Point mutations in a minibinder against an AraC/XylS-type protein

The target is an HTH araC/xylS-type domain-containing protein from Neptunomonas japonica.

Target sequence: MDHPFVKGLPCFIHIKASETPQLAWLRSLVTVLANESRQPSPGSTVIVDRLTEVLFIQLMRTYMENSSNSEGYIIALADLQIGSALNLIHSETKAHWSVEQLGDAVSLSRTAFTEKLSRMVGMPPKTYLINWRMQKAKTQLEHTDTAMIDIAQGAGYSSEAAFSKAFKHYYDQPPGQVRRNSNPH

Starting binder: MSREEAFEKFITILESLFSEVLGDEDDEANRRVLEEIKARFRAKFEIAEEDYQDLMERFMRILRRQ

The two are predicted to dock like this:
Amino acid sequence: MDHPFVKGLPCFIHIKASETPQLAWLRSLVTVLANESRQPSPGSTVIVDRLTEVLFIQLMRTYMENSSNSEGYIIALADLQIGSALNLIHSETKAHWSVEQLGDAVSLSRTAFTEKLSRMVGMPPKTYLINWRMQKAKTQLEHTDTAMIDIAQGAGYSSEAAFSKAFKHYYDQPPGQVRRNSNPH
Amino acid sequence: MSREEAFEKFITILESLFSEVLGDEDDEANRRVLEEIKARFRAKFEIAEEDYQDLMERFMRILRRQ
Repeated sequence: MDHPFVKGLPCFIHIKASETPQLAWLRSLVTVLANESRQPSPGSTVIVDRLTEVLFIQLMRTYMENSSNSEGYIIALADLQIGSALNLIHSETKAHWSVEQLGDAVSLSRTAFTEKLSRMVGMPPKTYLINWRMQKAKTQLEHTDTAMIDIAQGAGYSSEAAFSKAFKHYYDQPPGQVRRNSNPH
Repeated sequence: MSREEAFEKFITILESLFSEVLGDEDDEANRRVLEEIKARFRAKFEIAEEDYQDLMERFMRILRRQ
């Protein structure tokens, strides 16, 4: 019953911390592919096949362009430990990972995990988690009717007040205003 | 690492990117989309168009070295 294509389509989340033109391009390809696959119309099979081939090629190019540094978001996605940790974060629905739990899940000490993720992603794990949760909350405000208390709890806050303060700090707008801006009546 | 292991590493990249973009609404439709794209990646990996076969071979060599 959830919202993926009921209101405010599509409901997608972007991590801003590693934004480059190549990553923005890849994210756009994924978005277009997902929309086409969910709502097929005449020609969709061909469109999906062609765009999948474009994505296939562009992922290879982007990885190769960044591989000499052993750093960068696309390289982090390919790392067995860090890529797995990022996937756990991104698939988070109602439960929240701590930095310690993420390290344990990929068999790294907290210190080793923090150092490795920071090096590959360009920010500490705590910062990445906060960024992810705030961006997810903003997407929910813009594209769903999810109650504010539920958005706050999903972002790891015990109250709407605490969430609203943190959200305003992060985005310079209260969450209620962001929701109203996206649905002006 | 083997050719197959390198492909699985490539699939991990795809899965993580999809998870980031689609979110995880516990939505079967999102799961089906990802599985469809993974199958198409497998098909392209098995029979690549001539125009990018060299690109794919170079990519696979870089992945295998890591």

All structures and binding effects here are computed rather than measured, so they may be mistaken.

The first variant changes the binder's lysine 44 to arginine. This lysine, in helix 2, forms salt bridges with the target's Asp49 and Glu53 and lies against Phe56. Predicted affinity stays about level. Arginine makes the same contacts, so either long, positive side chain seems to suit this acidic patch. The starting design remains the current lead.

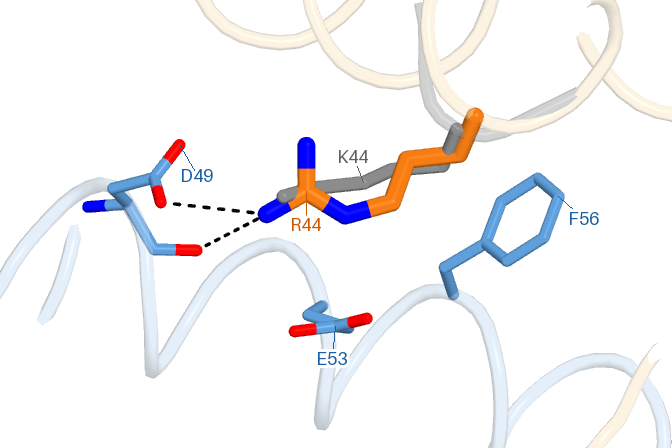
Lysine 44 to arginine near the target's Asp49, Glu53 and Phe56, with the old side chain gray, the new one orange and target residues blue. Dashes in these pictures mark polar contacts in a single prediction; only those that persist from model to model count as bonds in the text.

One turn earlier, arginine 40 to serine replaces a residue that rests on the target's Val48 and Thr52 and pairs with Asp49. The mutation is predicted to be harmless, though no improvement. Serine only grazes Thr52, so the salt bridge appears dispensable, perhaps because the binder's Lys44 also serves Asp49.

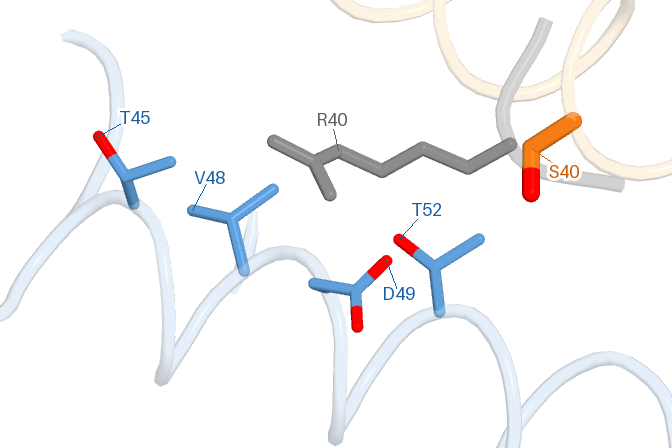
Arginine 40 to serine, with the target's Val48, Asp49 and Thr52.

In helix 1, lysine 9 sits against the target's Ala78. Changing lysine 9 to tryptophan is predicted to destabilize the complex severely. The ring lies on the target's Leu59 and Tyr63 instead, and the binder docks differently, losing contacts with Leu77, Ala78 and Asn87. A bulky, rigid ring probably cannot fit where the flexible lysine does.

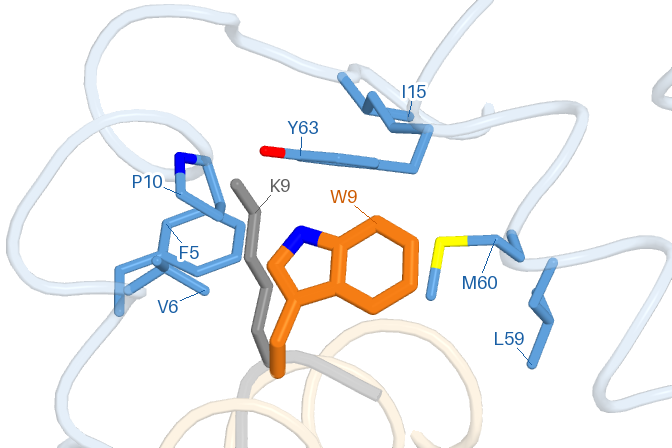
Lysine 9 to tryptophan near the target's Leu59, Met60 and Tyr63, with the old binder overlaid on the new pose.

Serine 19 to asparagine alters a helix 1 residue that hydrogen bonds to the target's Asn87. The predicted effect is neutral. Asparagine preserves the bond and also touches the target's His90, so either small polar residue seems adequate. The lead keeps serine.

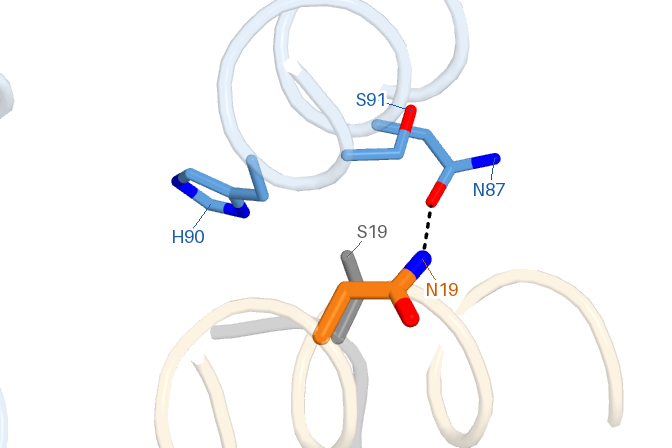
Serine 19 to asparagine beside the target's Asn87 and His90.

Isoleucine 13, in the middle of helix 1, nestles among the target's Leu59, Tyr63, Ile74, Leu77 and Ala78. With isoleucine 13 to glutamate, predicted affinity falls sharply. Glutamate manages only a faint contact with Tyr63, and the binder moves, giving up contacts with the target's Tyr73, Leu77 and Asn87. The likely cause is the cost of burying a charge in a hydrophobic pocket.

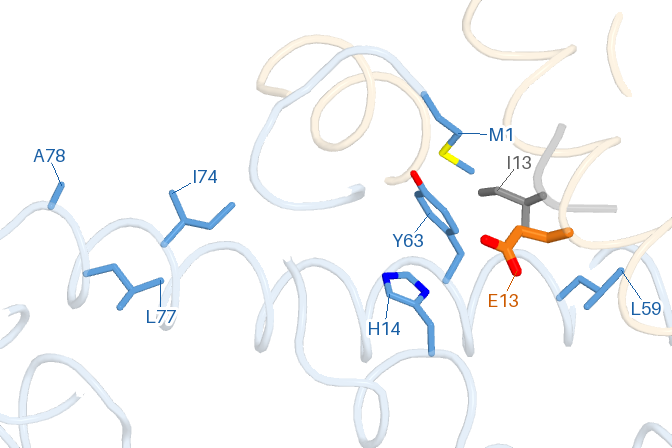
Isoleucine 13 to glutamate among the target's Leu59, Tyr63, Ile74, Leu77 and Ala78.

Next door, threonine 12 to arginine lengthens a side chain that just brushes the target's Leu77. The predicted effect is positive, and this variant becomes the current lead. Arginine makes light contact with the target's Leu80, while the binder's Glu20 gains a contact with Trp132. A longer reach at the rim of the site may help, but these small changes do not fully explain the gain.

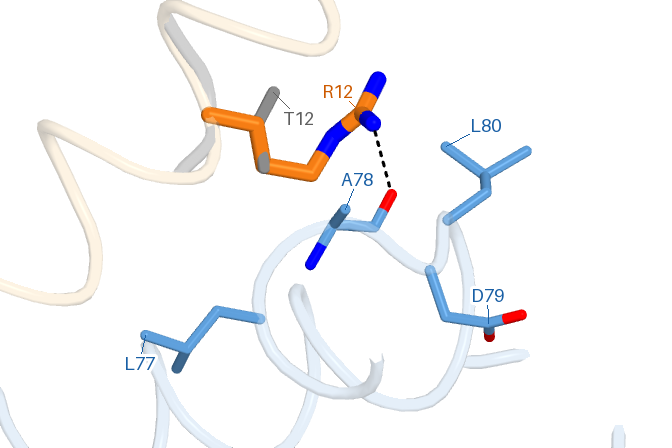
Threonine 12 to arginine beside the target's Leu77, Ala78, Asp79 and Leu80.

On this new background, lysine 44 to tryptophan replaces the binder's partner for the target's Asp49 and Glu53. This is expected to reduce affinity. The ring lies against the target's Glu53, Phe56 and Met60, but both salt bridges are gone, and the binder's Arg40 loses contact with Asp49. Since arginine is tolerated at position 44, positive charge probably matters more here than added hydrophobic surface.

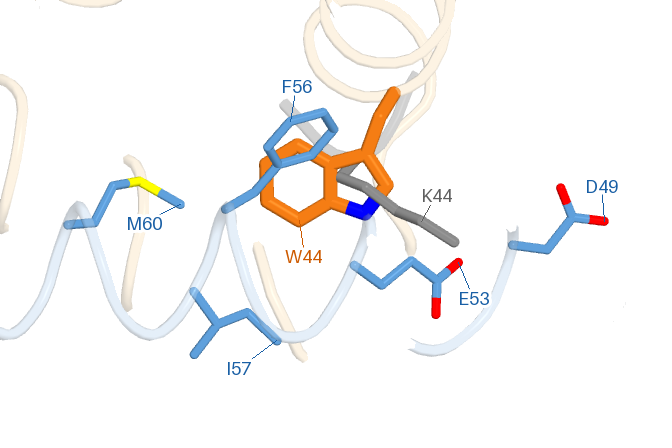
Lysine 44 to tryptophan, with the target's Asp49, Glu53, Phe56 and Met60.

Serine 16 in helix 1 touches the target's Leu77. Serine 16 to asparagine is predicted to be helpful, and it joins Arg12 in the current lead. Asparagine lies against the target's Leu77 and Gly83 and hydrogen bonds to the backbone of both, while the binder's Glu20 gains a hydrogen bond to Tyr73. The amide seems long enough to reach backbone groups that serine leaves unused.

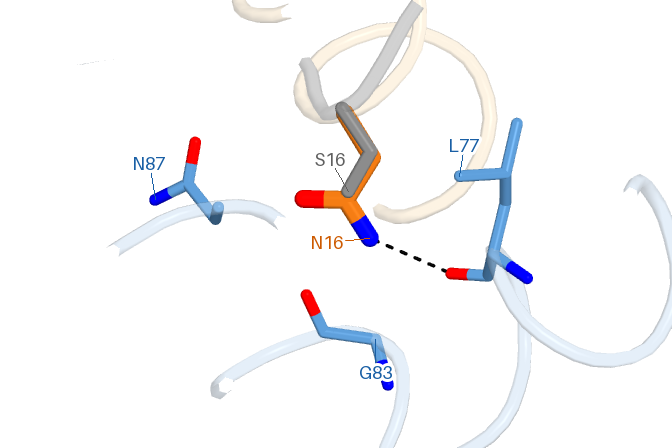
Serine 16 to asparagine near the target's Leu77, Gly83 and Asn87.

Isoleucine 13 to leucine changes only the branching of a residue that, in the current lead, contacts the target's Tyr63, Ile74, Leu77 and Ala78. Predicted affinity falls. Leucine trades Tyr63 for Leu59, and the binder's Phe41 loses the target's Thr52 and Leu55. Taken with the glutamate result, this suggests the pocket selects for shape as well as hydrophobicity.

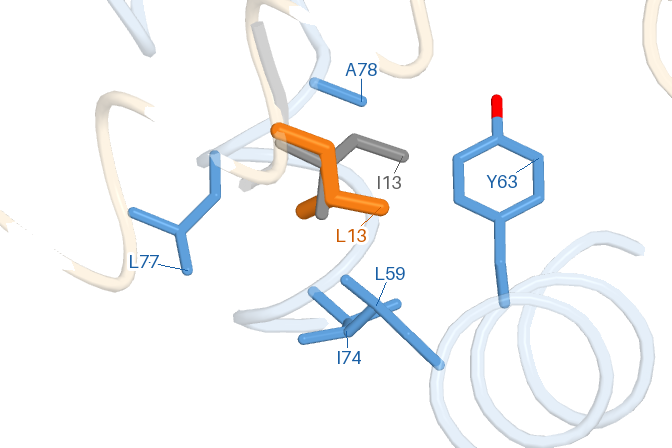
Isoleucine 13 to leucine among the target's Leu59, Tyr63, Ile74, Leu77 and Ala78.

In helix 3, the binder's methionine 56 leans on the target's Phe56 and Met60. Methionine 56 to valine leaves predicted affinity essentially unchanged. Valine reaches both residues, so a shorter hydrophobic side chain appears sufficient, but the lead stays as it is.

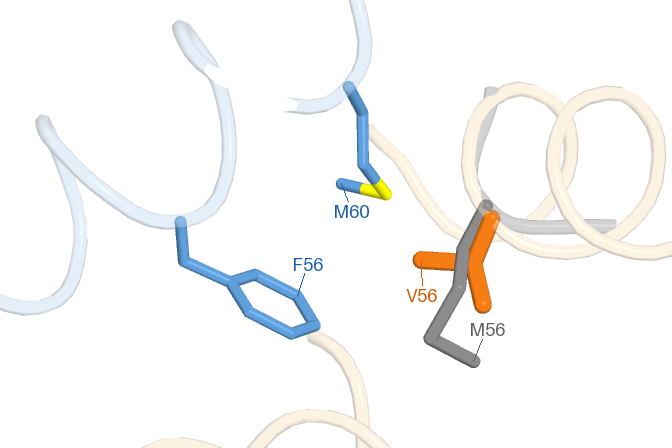
Methionine 56 to valine against the target's Phe56 and Met60.

Aspartate 24 to asparagine removes a charge from the loop after helix 1, where the aspartate hardly reaches the target's Ser91. The mutation is predicted to be harmless and brings no clear gain. Asparagine only skims the target's Ser91 and Glu92, so this position is probably too peripheral for its charge to count.

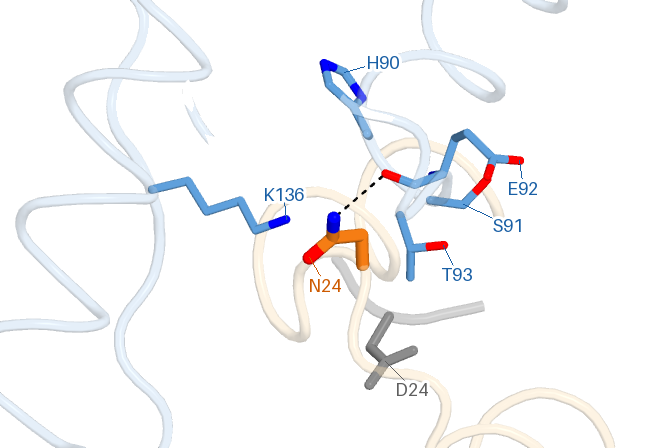
Aspartate 24 to asparagine near the target's Ser91 and Glu92.

Glutamate 36 in helix 2 has marginal contact with the target's Ser37 and Val48. For glutamate 36 to glycine, the predicted effect is negligible. Glycine makes no lasting contact, which suggests the glutamate contributes little. Glycine also tends to weaken helices, and the lead keeps glutamate.

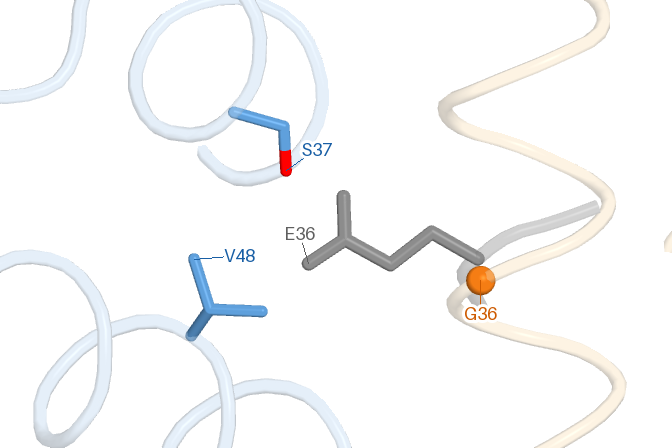
Glutamate 36 to glycine, with the target's Ser37 and Val48.

Phenylalanine 59 to histidine swaps a helix 3 ring that sits against the target's Met60, Tyr63 and Met64. It is expected to reduce affinity greatly. Histidine leaves all three for the target's Arg61, hydrogen bonding to its backbone, and the binder's Phe10 and Ile13 lose Phe56 and Tyr63, respectively. A smaller, polar ring is probably a poor match for this greasy surface.

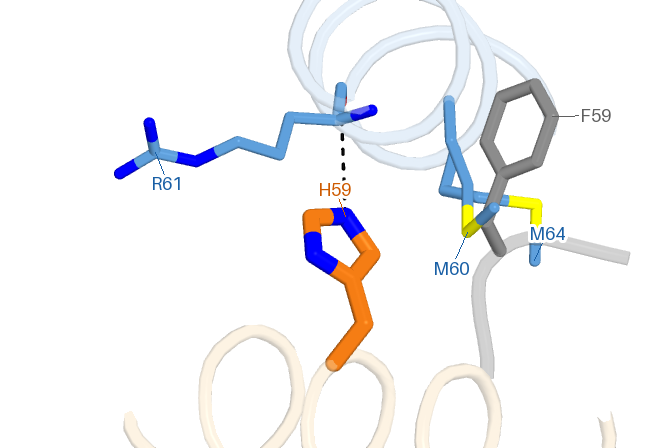
Phenylalanine 59 to histidine near the target's Met60, Arg61 and Met64, with the old binder overlaid on the new pose.

Back in helix 2, isoleucine 37 contacts the target's Leu33. Isoleucine 37 to tyrosine is predicted to be harmful. Tyrosine touches the target's Leu33, Ser37 and Val48 and hydrogen bonds to Ser37 and the Leu33 backbone. However, the binder's Asn16 loses its bond to Leu77, and Lys9 and Val21 lose contacts too. The larger ring may buy its local gains by unsettling helix 1.

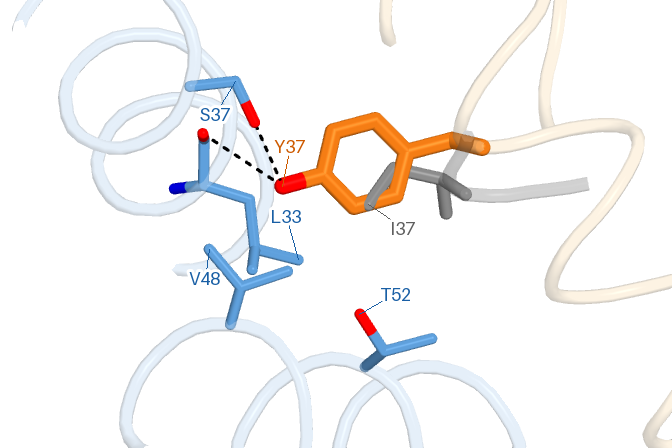
Isoleucine 37 to tyrosine, with the target's Leu33, Ser37 and Val48.

Phenylalanine 45 to tyrosine adds a hydroxyl to a helix 2 ring that meets the target's Phe56. The predicted effect is negative. Tyrosine has no consistent contact with the target, and the binder's Tyr52 loses its hydrogen bond to Glu53. The hydroxyl may be hard to accommodate, drawing the ring away from its partner.

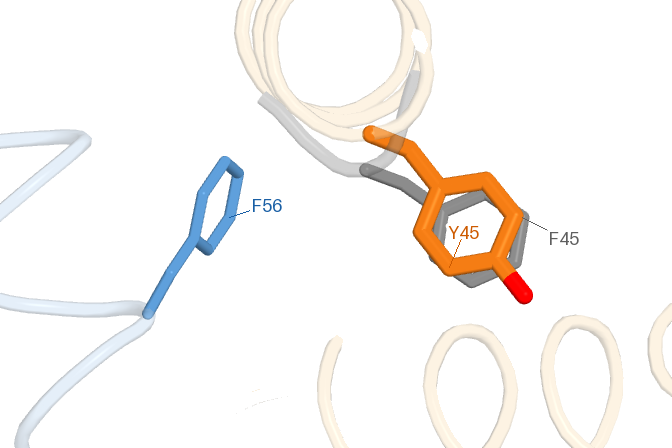
Phenylalanine 45 to tyrosine beside the target's Phe56.

Near the end of helix 3, the binder's leucine 63 rests on the target's Tyr63. Leucine 63 to valine is predicted to destabilize the complex. Valine still touches Tyr63, but the binder's Arg58 and Lys9 lose the target's Met64 and Ala78. The local contact does not explain the drop, though valine's shorter reach and weaker preference for helices could contribute.

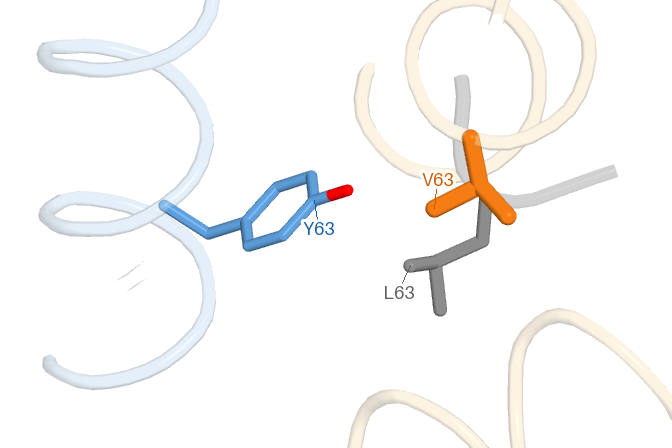
Leucine 63 to valine against the target's Tyr63.

Phenylalanine 59 to isoleucine puts an aliphatic side chain in place of the ring that contacts the target's Met60, Tyr63 and Met64. Predicted affinity falls, though less than with histidine. Isoleucine holds both methionines but misses Tyr63, and the binder's Phe10 again loses Phe56. Hydrophobicity seems to meet part of the need here, with a large nonpolar ring supplying the rest.

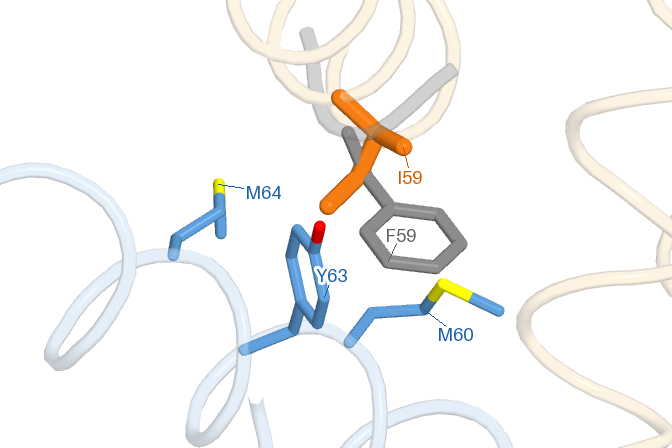
Phenylalanine 59 to isoleucine among the target's Met60, Tyr63 and Met64.

The best design overall carries two mutations, threonine 12 to arginine and serine 16 to asparagine, and is expected to bind better than the start. Its interface is modelled with confidence, and in it Arg12 also hydrogen bonds to the backbone of the target's Ala78.

Final binder: MSREEAFEKFIRILENLFSEVLGDEDDEANRRVLEEIKARFRAKFEIAEEDYQDLMERFMRILRRQ

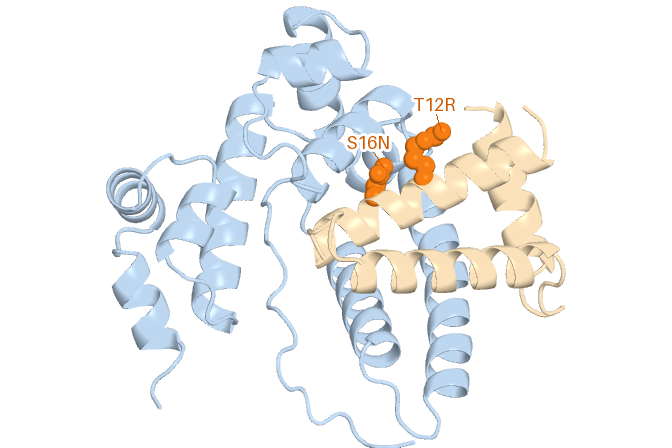
The final complex, with the target pale blue, the binder pale orange and the mutated side chains as orange spheres.

For this target, the predictions favor a closely fitted hydrophobic center. The binder does best with isoleucine at 13 in the pocket by the target's Tyr63, Ile74, Leu77 and Ala78, phenylalanine at 59 on Met60, Tyr63 and Met64, and phenylalanine at 45 on Phe56. Its Ile37 and Leu63 are also worth keeping. Binder residues Phe10, Glu20 and Phe41 make broad contacts, but their importance is untested.

Around that center, the predictions favor asparagine at binder position 16 to reach the target's backbone, arginine at 12 along the rim, and lysine or arginine at 44 facing Asp49 and Glu53. Binder positions 19, 24, 36, 40 and 56 each tolerate the one substitution tried. The changes to avoid are charge or polarity in the hydrophobic center, bulky aromatic rings at 9, 37 or 44, and even modest reshaping of the side chains at 13, 59 or 63.